# A nanobody interface with nucleoside diphosphate kinase regulator

The target is nucleoside diphosphate kinase regulator, a protein from Gammaproteobacteria. The site spans a helix, a largely hydrophobic surface formed by strands, and the loops beside them.

Target sequence: MNLEPEIFICETDYDQLNSFLSRQASNQDIHLLMAELDRAEIIPTNEMPDNVVRMYSEVTFTVSTTGKTFSAQLVYPNEVSSRDTISILSPVGSALLGLSVGQSIEWPLSIDRRTLVKIENVNNSHIDK

Starting nanobody sequence: QVQLVESGGGLVQAGGSLTLSCVASGRTSYIVAMGWFRQAPGKEREFVAAIDLFFDDKNYADSVKGRFTISRDDAKNTVYLQMNSLKPEETAVYYCAALLRRQDGRRASFEIYWGQGTQVTVSS

The two are predicted to dock like this:
Amino acid sequence: MNLEPEIFICETDYDQLNSFLSRQASNQDIHLLMAELDRAEIIPTNEMPDNVVRMYSEVTFTVSTTGKTFSAQLVYPNEVSSRDTISILSPVGSALLGLSVGQSIEWPLSIDRRTLVKIENVNNSHIDK
Amino acid sequence: QVQLVESGGGLVQAGGSLTLSCVASGRTSYIVAMGWFRQAPGKEREFVAAIDLFFDDKNYADSVKGRFTISRDDAKNTVYLQMNSLKPEETAVYYCAALLRRQDGRRASFEIYWGQGTQVTVSS
């Protein structure tokens, strides 16, 4: 049985992400993000919980094996700046979209070692509804 | 698909130093971790060092801690292994490895790719 955690994407983000994907050059690697969008449940934006990772969310997460905490904003690739942003097209960025505070994803530390990356906080207060 | 090309191997006297390089090409945007393994004649391939490309967490086999350092240059898609205070028993073929997130839609689905290896010979 192949079960992944259910993720939710609001209609606003879904529409904007699809528009973004339709404009990408053929040599851009968009397949990880497309796979996440294909399995997501789309909900009305006004019904989106405040604790779910959205585009432009400020996300705090912890690597369980090291205890290190990271904070970054999920953005489109052309908006990536220093270490405070994560591209939605990156392996980590595409995996964070739609997760809620308290959820974890399995992530590799090395070829044969895994850790859990847990969502500790999501700040969406700056995002228009 | 990813191709990995190692370089920097060679002959060195015990106590000496070498720097190995591994250049990744192809679908490098899916790489989540890179590392080094080694295989001495008649032995199994064993872990040496790895680095997570997002968290920058570095991991070493106990036998090399304090002597080997893994690092990276993202602009060149390159990972380095600085090997200091080399011992004769570290004579081996050193292999670069990369771990990629698969495109099968599973978040925890990863695939490993290997380079062809570079010979390191440490003379006594």

All structures here are computational predictions, and every outcome is calculated from the modelled interface rather than measured. Residues are numbered sequentially along each chain, without an antibody numbering scheme. Every replacement is in the binder, within its three recognition loops, CDR1 to CDR3. Each mutant is made from, and compared with, the best design so far, called the template.

## CDR3 and the target's Leu32 helix

What comes of changing arginine 102 to valine? In the starting design, this CDR3 arginine only grazes target Leu32.

The replacement is computed to be favorable, and the mutant becomes the template. Val102 also just brushes Leu32, but its neighbors gain contacts: binder Arg101 with target Ala95 and Trp107, and binder Gln103 with target Ala35. The benefit may therefore be indirect, with the branched valine influencing how the loop sits.

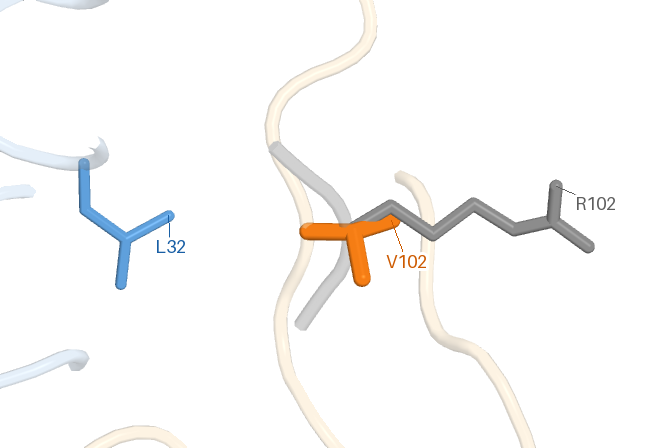
Arginine 102 to valine beside target Leu32, with the old side chain in gray, the new one in orange and the target in blue. In every panel, a dashed line is a polar contact in that particular model; some don't hold up in repeat predictions, and the text doesn't count them.

How does a mutant fare with alanine 33 to valine, glutamine 103 to valine and phenylalanine 110 to tyrosine? Ala33 in CDR1 scarcely reaches target Ile111. In CDR3, Gln103 rests on target Ala35, and Phe110 on target Trp107 and Pro108.

Predicted affinity is higher, and all three replacements are kept. Val33 lies against target Pro108, Ser110 and Ile111, Val103 covers target His31, Leu32 and Ala35, and Tyr110 retains Pro108. Broader nonpolar packing plausibly outweighs the losses, which include binder Arg101's salt bridge to target Glu36, but no single replacement can be credited.

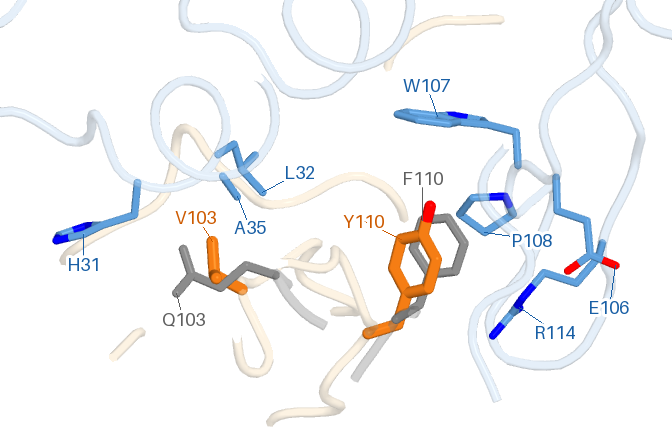
Phenylalanine 110 to tyrosine and glutamine 103 to valine, with target His31, Leu32, Ala35, Trp107 and Pro108.

## Polar contacts around CDR2 and CDR1

What happens on changing aspartate 52 to serine and aspartate 57 to glutamate, both in CDR2? Asp52 skims target Trp107, Pro108 and Leu109, while Asp57 forms a salt bridge with target Lys68 and touches Leu109.

The pair is computed to be favorable and enters the template. Ser52 settles against Leu109. Glu57 keeps the salt bridge and lies along target Thr66, Lys68 and Leu109, and binder Arg106 gains a hydrogen bond to the backbone of target Asp38. Glutamate's extra reach may help, as may removing a charge beside nonpolar residues at position 52; this mutant cannot separate the two.

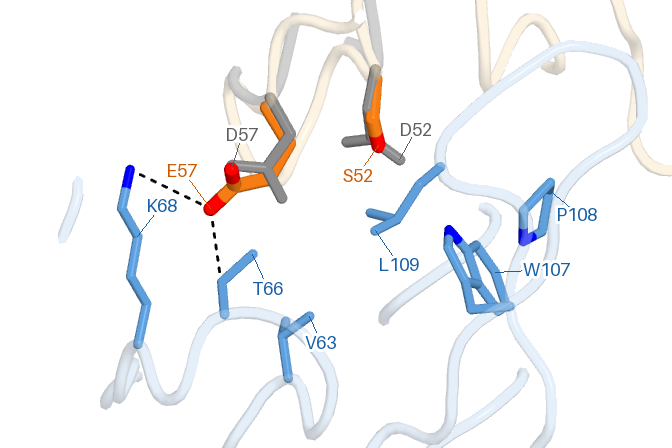
Aspartate 57 to glutamate and aspartate 52 to serine, with target Thr66, Lys68, Trp107, Pro108 and Leu109.

In CDR1, what is the effect of arginine 27 to asparagine with tyrosine 30 to isoleucine? Arg27 leans on target Asp29. Tyr30 contacts target Asp29 and Leu32 and hydrogen-bonds to the backbone running between them.

Predicted affinity is about the same, so the template stays. Asn27 hydrogen-bonds to Asp29, the new isoleucine touches only Asp29, and binder Arg106 loses its bond to target Asp38. Either the tyrosine's hydrogen bonds contribute little overall, or the asparagine compensates.

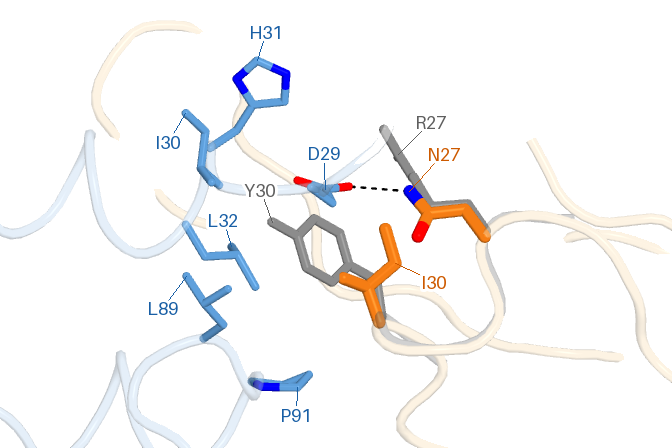
Tyrosine 30 to isoleucine and arginine 27 to asparagine, with target Asp29, Ile30, His31 and Leu32.

What follows from changing aspartate 56 to asparagine? This CDR2 residue has no consistent contact with the target.

The replacement is computed to be neutral and is not carried forward. Asn56 finds no stable partner either, although binder Arg101 gains a salt bridge with target Glu4. The charge at position 56 probably matters little to the interface.

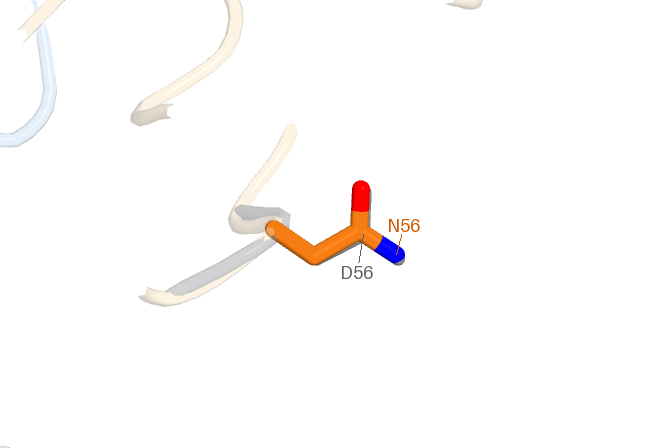
Aspartate 56 to asparagine, with no target residue near enough to be drawn.

How do arginine 27 to serine and valine 103 to isoleucine perform together? In the template, Arg27 touches target Asp29, and Val103 sits on target His31, Leu32 and Ala35.

There is little change in predicted affinity, and the template is retained. Ser27 hardly meets Asp29, and Ile103 keeps Leu32 and Ala35. Binder Arg101 gains salt bridges to target Glu4 and Glu36, while binder Tyr30 loses several bonds to the target backbone. These shifts may cancel, or each may be worth little where water competes for polar groups.

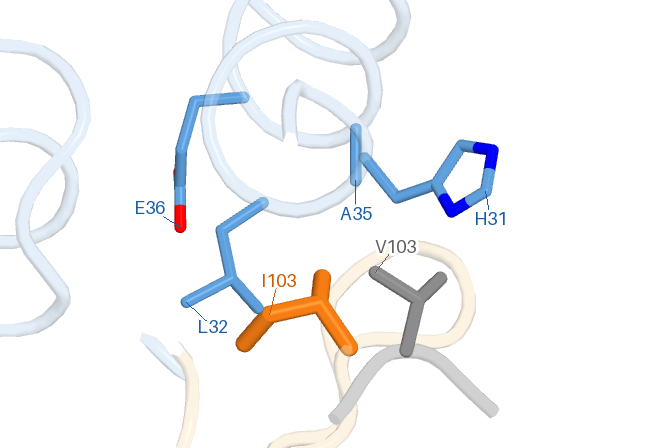
Valine 103 to isoleucine, with target His31, Leu32, Ala35 and Glu36.

What does asparagine 59 to valine do? The CDR2 asparagine hydrogen-bonds to the backbone of target Leu109.

This mutant is computed to be level with the template and is set aside. Val59 gives up the hydrogen bond and rests against target Arg113, and binder Val33 loses touch with target Ile111. Packing seems an adequate substitute for the polar contact here.

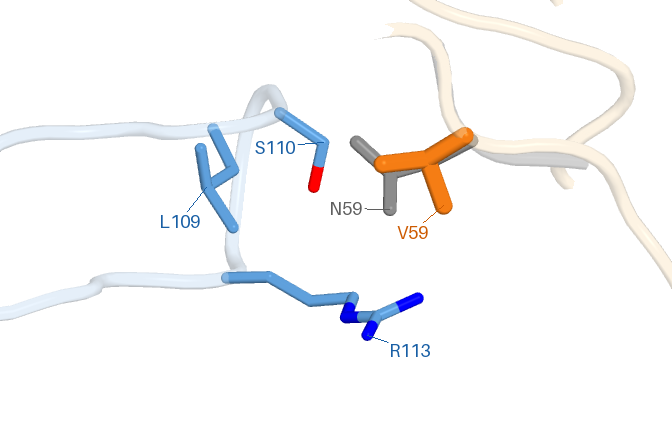
Asparagine 59 to valine, with target Leu109, Ser110 and Arg113.

## CDR1 and CDR3 around the target's Pro91 and Pro108

Where does serine 29 to tyrosine, combined with arginine 101 to glutamine, lead? Ser29 in CDR1 hydrogen-bonds to target Asp29, and Arg101 in CDR3 stretches across target Leu32, Pro91 and Trp107.

Predicted affinity is lower, so neither replacement is kept. Tyr29 reaches target Leu89 and Ser90 and bonds to the Ser90 backbone, but Gln101 holds only Leu32. Binder Arg27 and Tyr30 also lose contacts. Glutamine may be too short to span the surface that arginine covers, though the disturbance in CDR1 could share the blame.

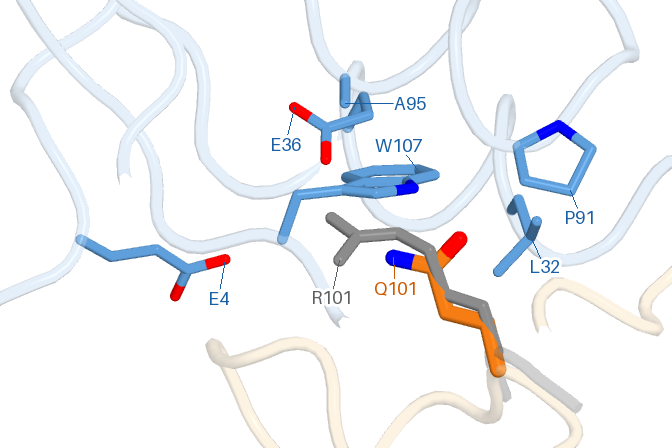
Arginine 101 to glutamine, with target Glu4, Leu32, Glu36, Pro91, Ala95 and Trp107.

How does the interface respond to leucine 99 to methionine? This CDR3 leucine lies against target Pro108 and Ile111.

The computed effect is neutral, and leucine stays. Met99 meets the same target residues, suggesting that either hydrophobic side chain suits the spot. New polar contacts, from binder Ser52 to the target Pro108 backbone and from binder Arg101 to target Glu4, bring no evident advantage.

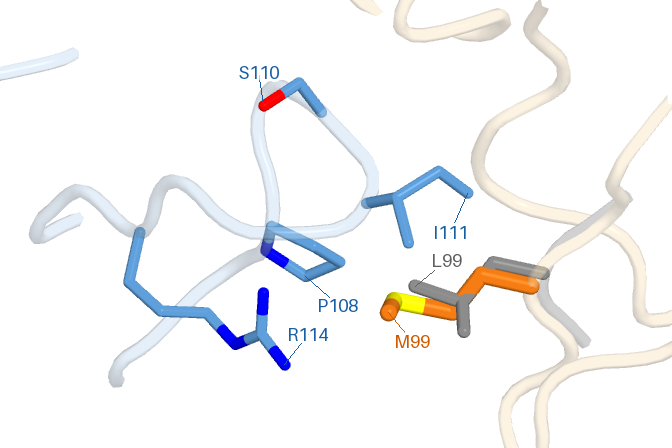
Leucine 99 to methionine, with target Pro108, Ser110, Ile111 and Arg114.

What results from tyrosine 30 to leucine, isoleucine 31 to asparagine and glutamate 111 to aspartate? Binder Tyr30 engages the target from Asp29 to Leu32, whereas Ile31 in CDR1 and Glu111 in CDR3 have no lasting target contacts.

Predicted affinity holds roughly steady, and the template is unchanged. Leu30 touches Asp29 without tyrosine's hydrogen bonds, and binder Asn31 and Asp111 remain unengaged. Those bonds may do little more than repay the cost of displacing water from the target backbone.

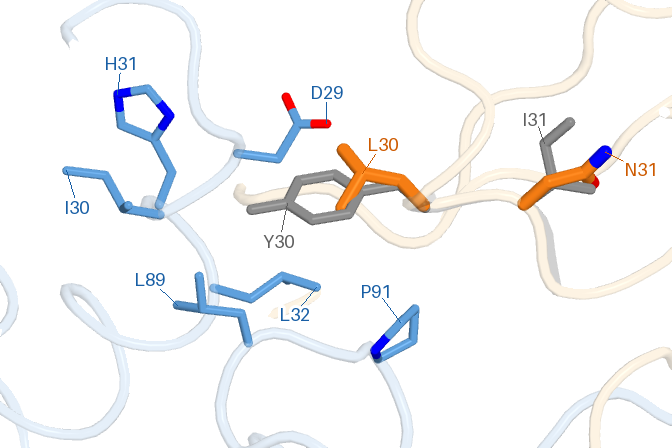
Tyrosine 30 to leucine and isoleucine 31 to asparagine, with target Asp29, Ile30, His31 and Leu32.

## CDR2 and the surface around the target's Trp107

What is the consequence of serine 52 to phenylalanine? The template's serine sits against target Leu109.

The replacement is computed to be unfavorable and is dropped. Phe52 touches more of the target, covering Trp107, Pro108 and Leu109, yet binder Val32 loses Trp107, and binder Arg27 and Tyr30 also give up contacts. The ring probably crowds a tight space and displaces CDR1. Extra contact at one position need not improve the whole interface.

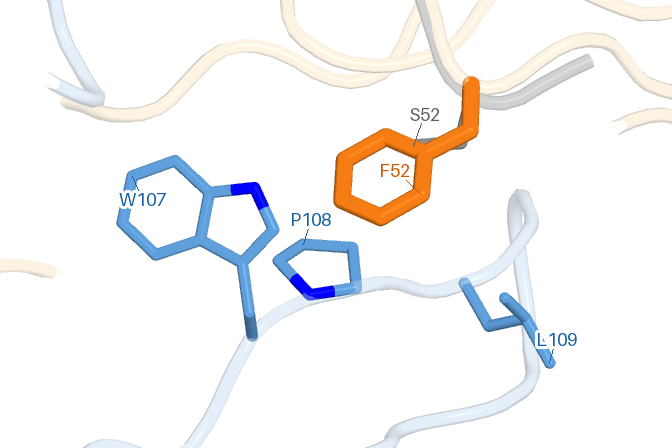
Serine 52 to phenylalanine, with target Trp107, Pro108 and Leu109.

How does phenylalanine 55 to tyrosine turn out? This CDR2 ring nestles among target Phe61, Val63, Phe70, Trp107 and Val117.

The mutant has lower predicted affinity, so phenylalanine remains. Tyr55 hydrogen-bonds to the backbone of target Pro108 but loses Phe61 and Val117. Binder Val32 also parts from target Trp107, and binder Ser52 from target Leu109. The likely reason is that the hydroxyl suits this oily pocket poorly, and the ring shifts to find it a polar partner.

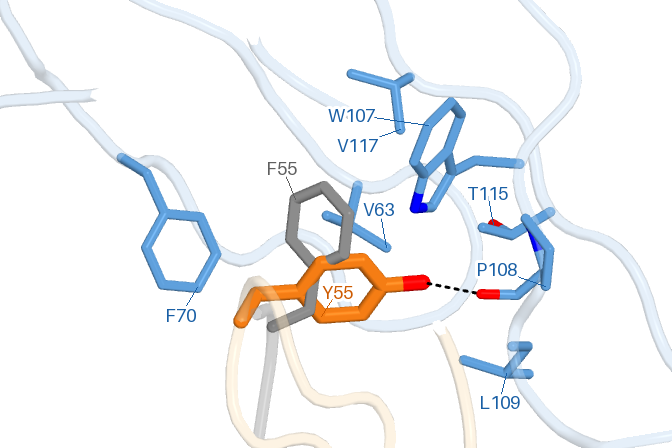
Phenylalanine 55 to tyrosine, with target Val63, Phe70, Trp107, Pro108 and Val117.

What about serine 52 to arginine together with arginine 101 to lysine? Binder Ser52 contacts target Leu109, and binder Arg101 contacts target Leu32, Pro91 and Trp107.

Predicted affinity is far lower, and the template stands. Arg52 touches Leu109 and bonds to its backbone, and Lys101 keeps arginine's partners, so their own contacts do not explain the drop. Nearby, binder Ala50 loses target Ser110 and binder Glu57 loses Leu109. Crowding at position 52 would agree with the phenylalanine result, but a cost from lysine cannot be excluded.

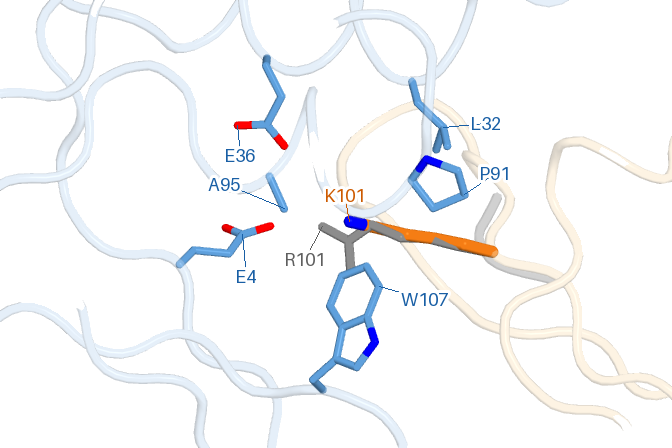
Arginine 101 to lysine, with target Glu4, Leu32, Glu36, Pro91, Ala95 and Trp107.

## CDR1 beside the target's Asp29

What happens with serine 29 to phenylalanine? The binder's serine makes a hydrogen bond to target Asp29.

The replacement is computed to make little difference and is not adopted. Phe29 spreads over target Asp29, Leu89 and Ser90, while binder Arg27 and Tyr30 lose contacts, perhaps an even trade. Tolerance of a ring here hints that Gln101 caused the loss in the earlier Tyr29 mutant, although tyrosine and phenylalanine need not behave alike.

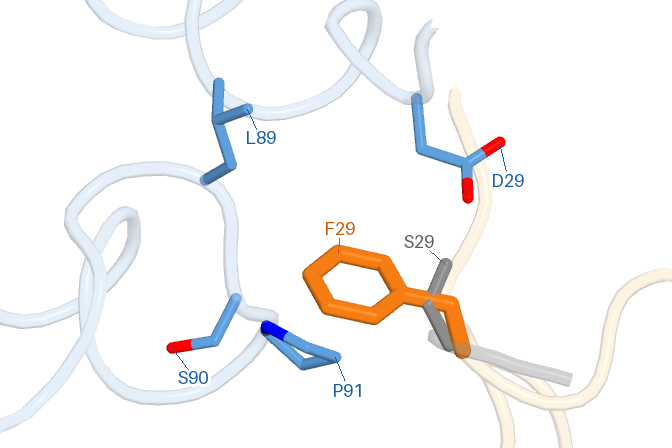
Serine 29 to phenylalanine, with target Asp29, Leu89, Ser90 and Pro91.

How does tyrosine 30 to leucine fare alongside valine 102 to arginine? Binder Tyr30 touches target Asp29 and Leu32 and bonds to the backbone there, while binder Val102 only brushes Leu32.

Predicted affinity is essentially unchanged, leaving the template in place. Leu30 keeps both packing partners without the hydrogen bonds, and Arg102 remains at the fringe of Leu32. Restoring arginine shows no clear cost in this combination, so valine's earlier benefit may depend on the surrounding sequence; the contacts do not settle it.

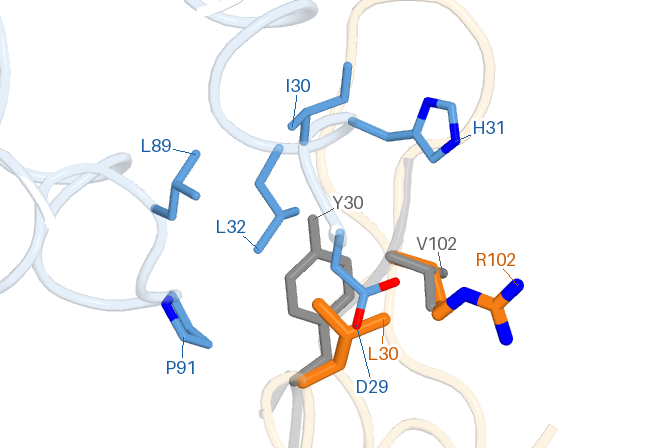
Tyrosine 30 to leucine and valine 102 to arginine, with target Asp29, Ile30, His31 and Leu32.

## The whole interface

The best design overall is the template formed by the third mutant, carrying Val33, Ser52, Glu57, Val102, Val103 and Tyr110. Its predicted affinity is far higher than the starting nanobody's, and its interface is modelled with confidence.

Final nanobody sequence: QVQLVESGGGLVQAGGSLTLSCVASGRTSYIVVMGWFRQAPGKEREFVAAISLFFDEKNYADSVKGRFTISRDDAKNTVYLQMNSLKPEETAVYYCAALLRVVDGRRASYEIYWGQGTQVTVSS

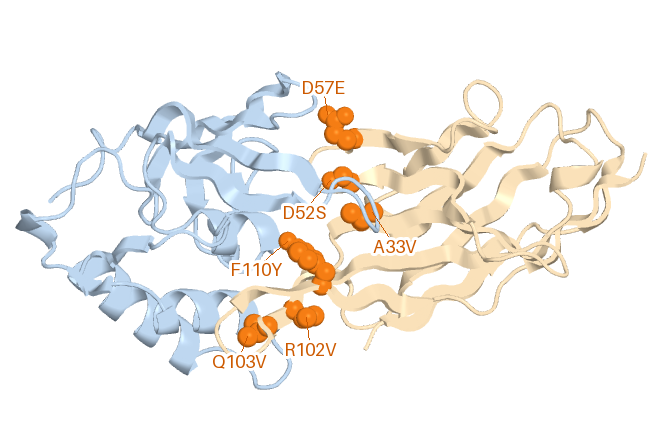
The whole final complex, with the target in pale blue, the binder in pale orange and side chains that differ from the start as orange spheres.

The predictions favor a binder built on closely fitted nonpolar packing. Binder Phe54 lies on target Phe61, Ile86 and Val92, and Phe55 fills the adjoining pocket, where a ring without a hydroxyl is preferred. Binder Val33 and a hydrophobic residue at 99, leucine or methionine, cover target Pro108 and Ile111. A branched nonpolar residue at binder position 103 suits the target's Leu32 helix.

Around this core, the favored binder has a small residue at 52, glutamate at 57 facing target Lys68, and arginine at 101 spanning target Leu32, Pro91 and Trp107. Support for the choices at 33, 57, 101 and 103 comes only from combined replacements. Binder positions 27, 29, 30, 56 and 59 appear more tolerant. The predictions argue against bulk at 52, a hydroxyl at 55 and, less certainly, replacing Arg101, and they give no reason to trade the fit of the hydrophobic pocket for an extra hydrogen bond.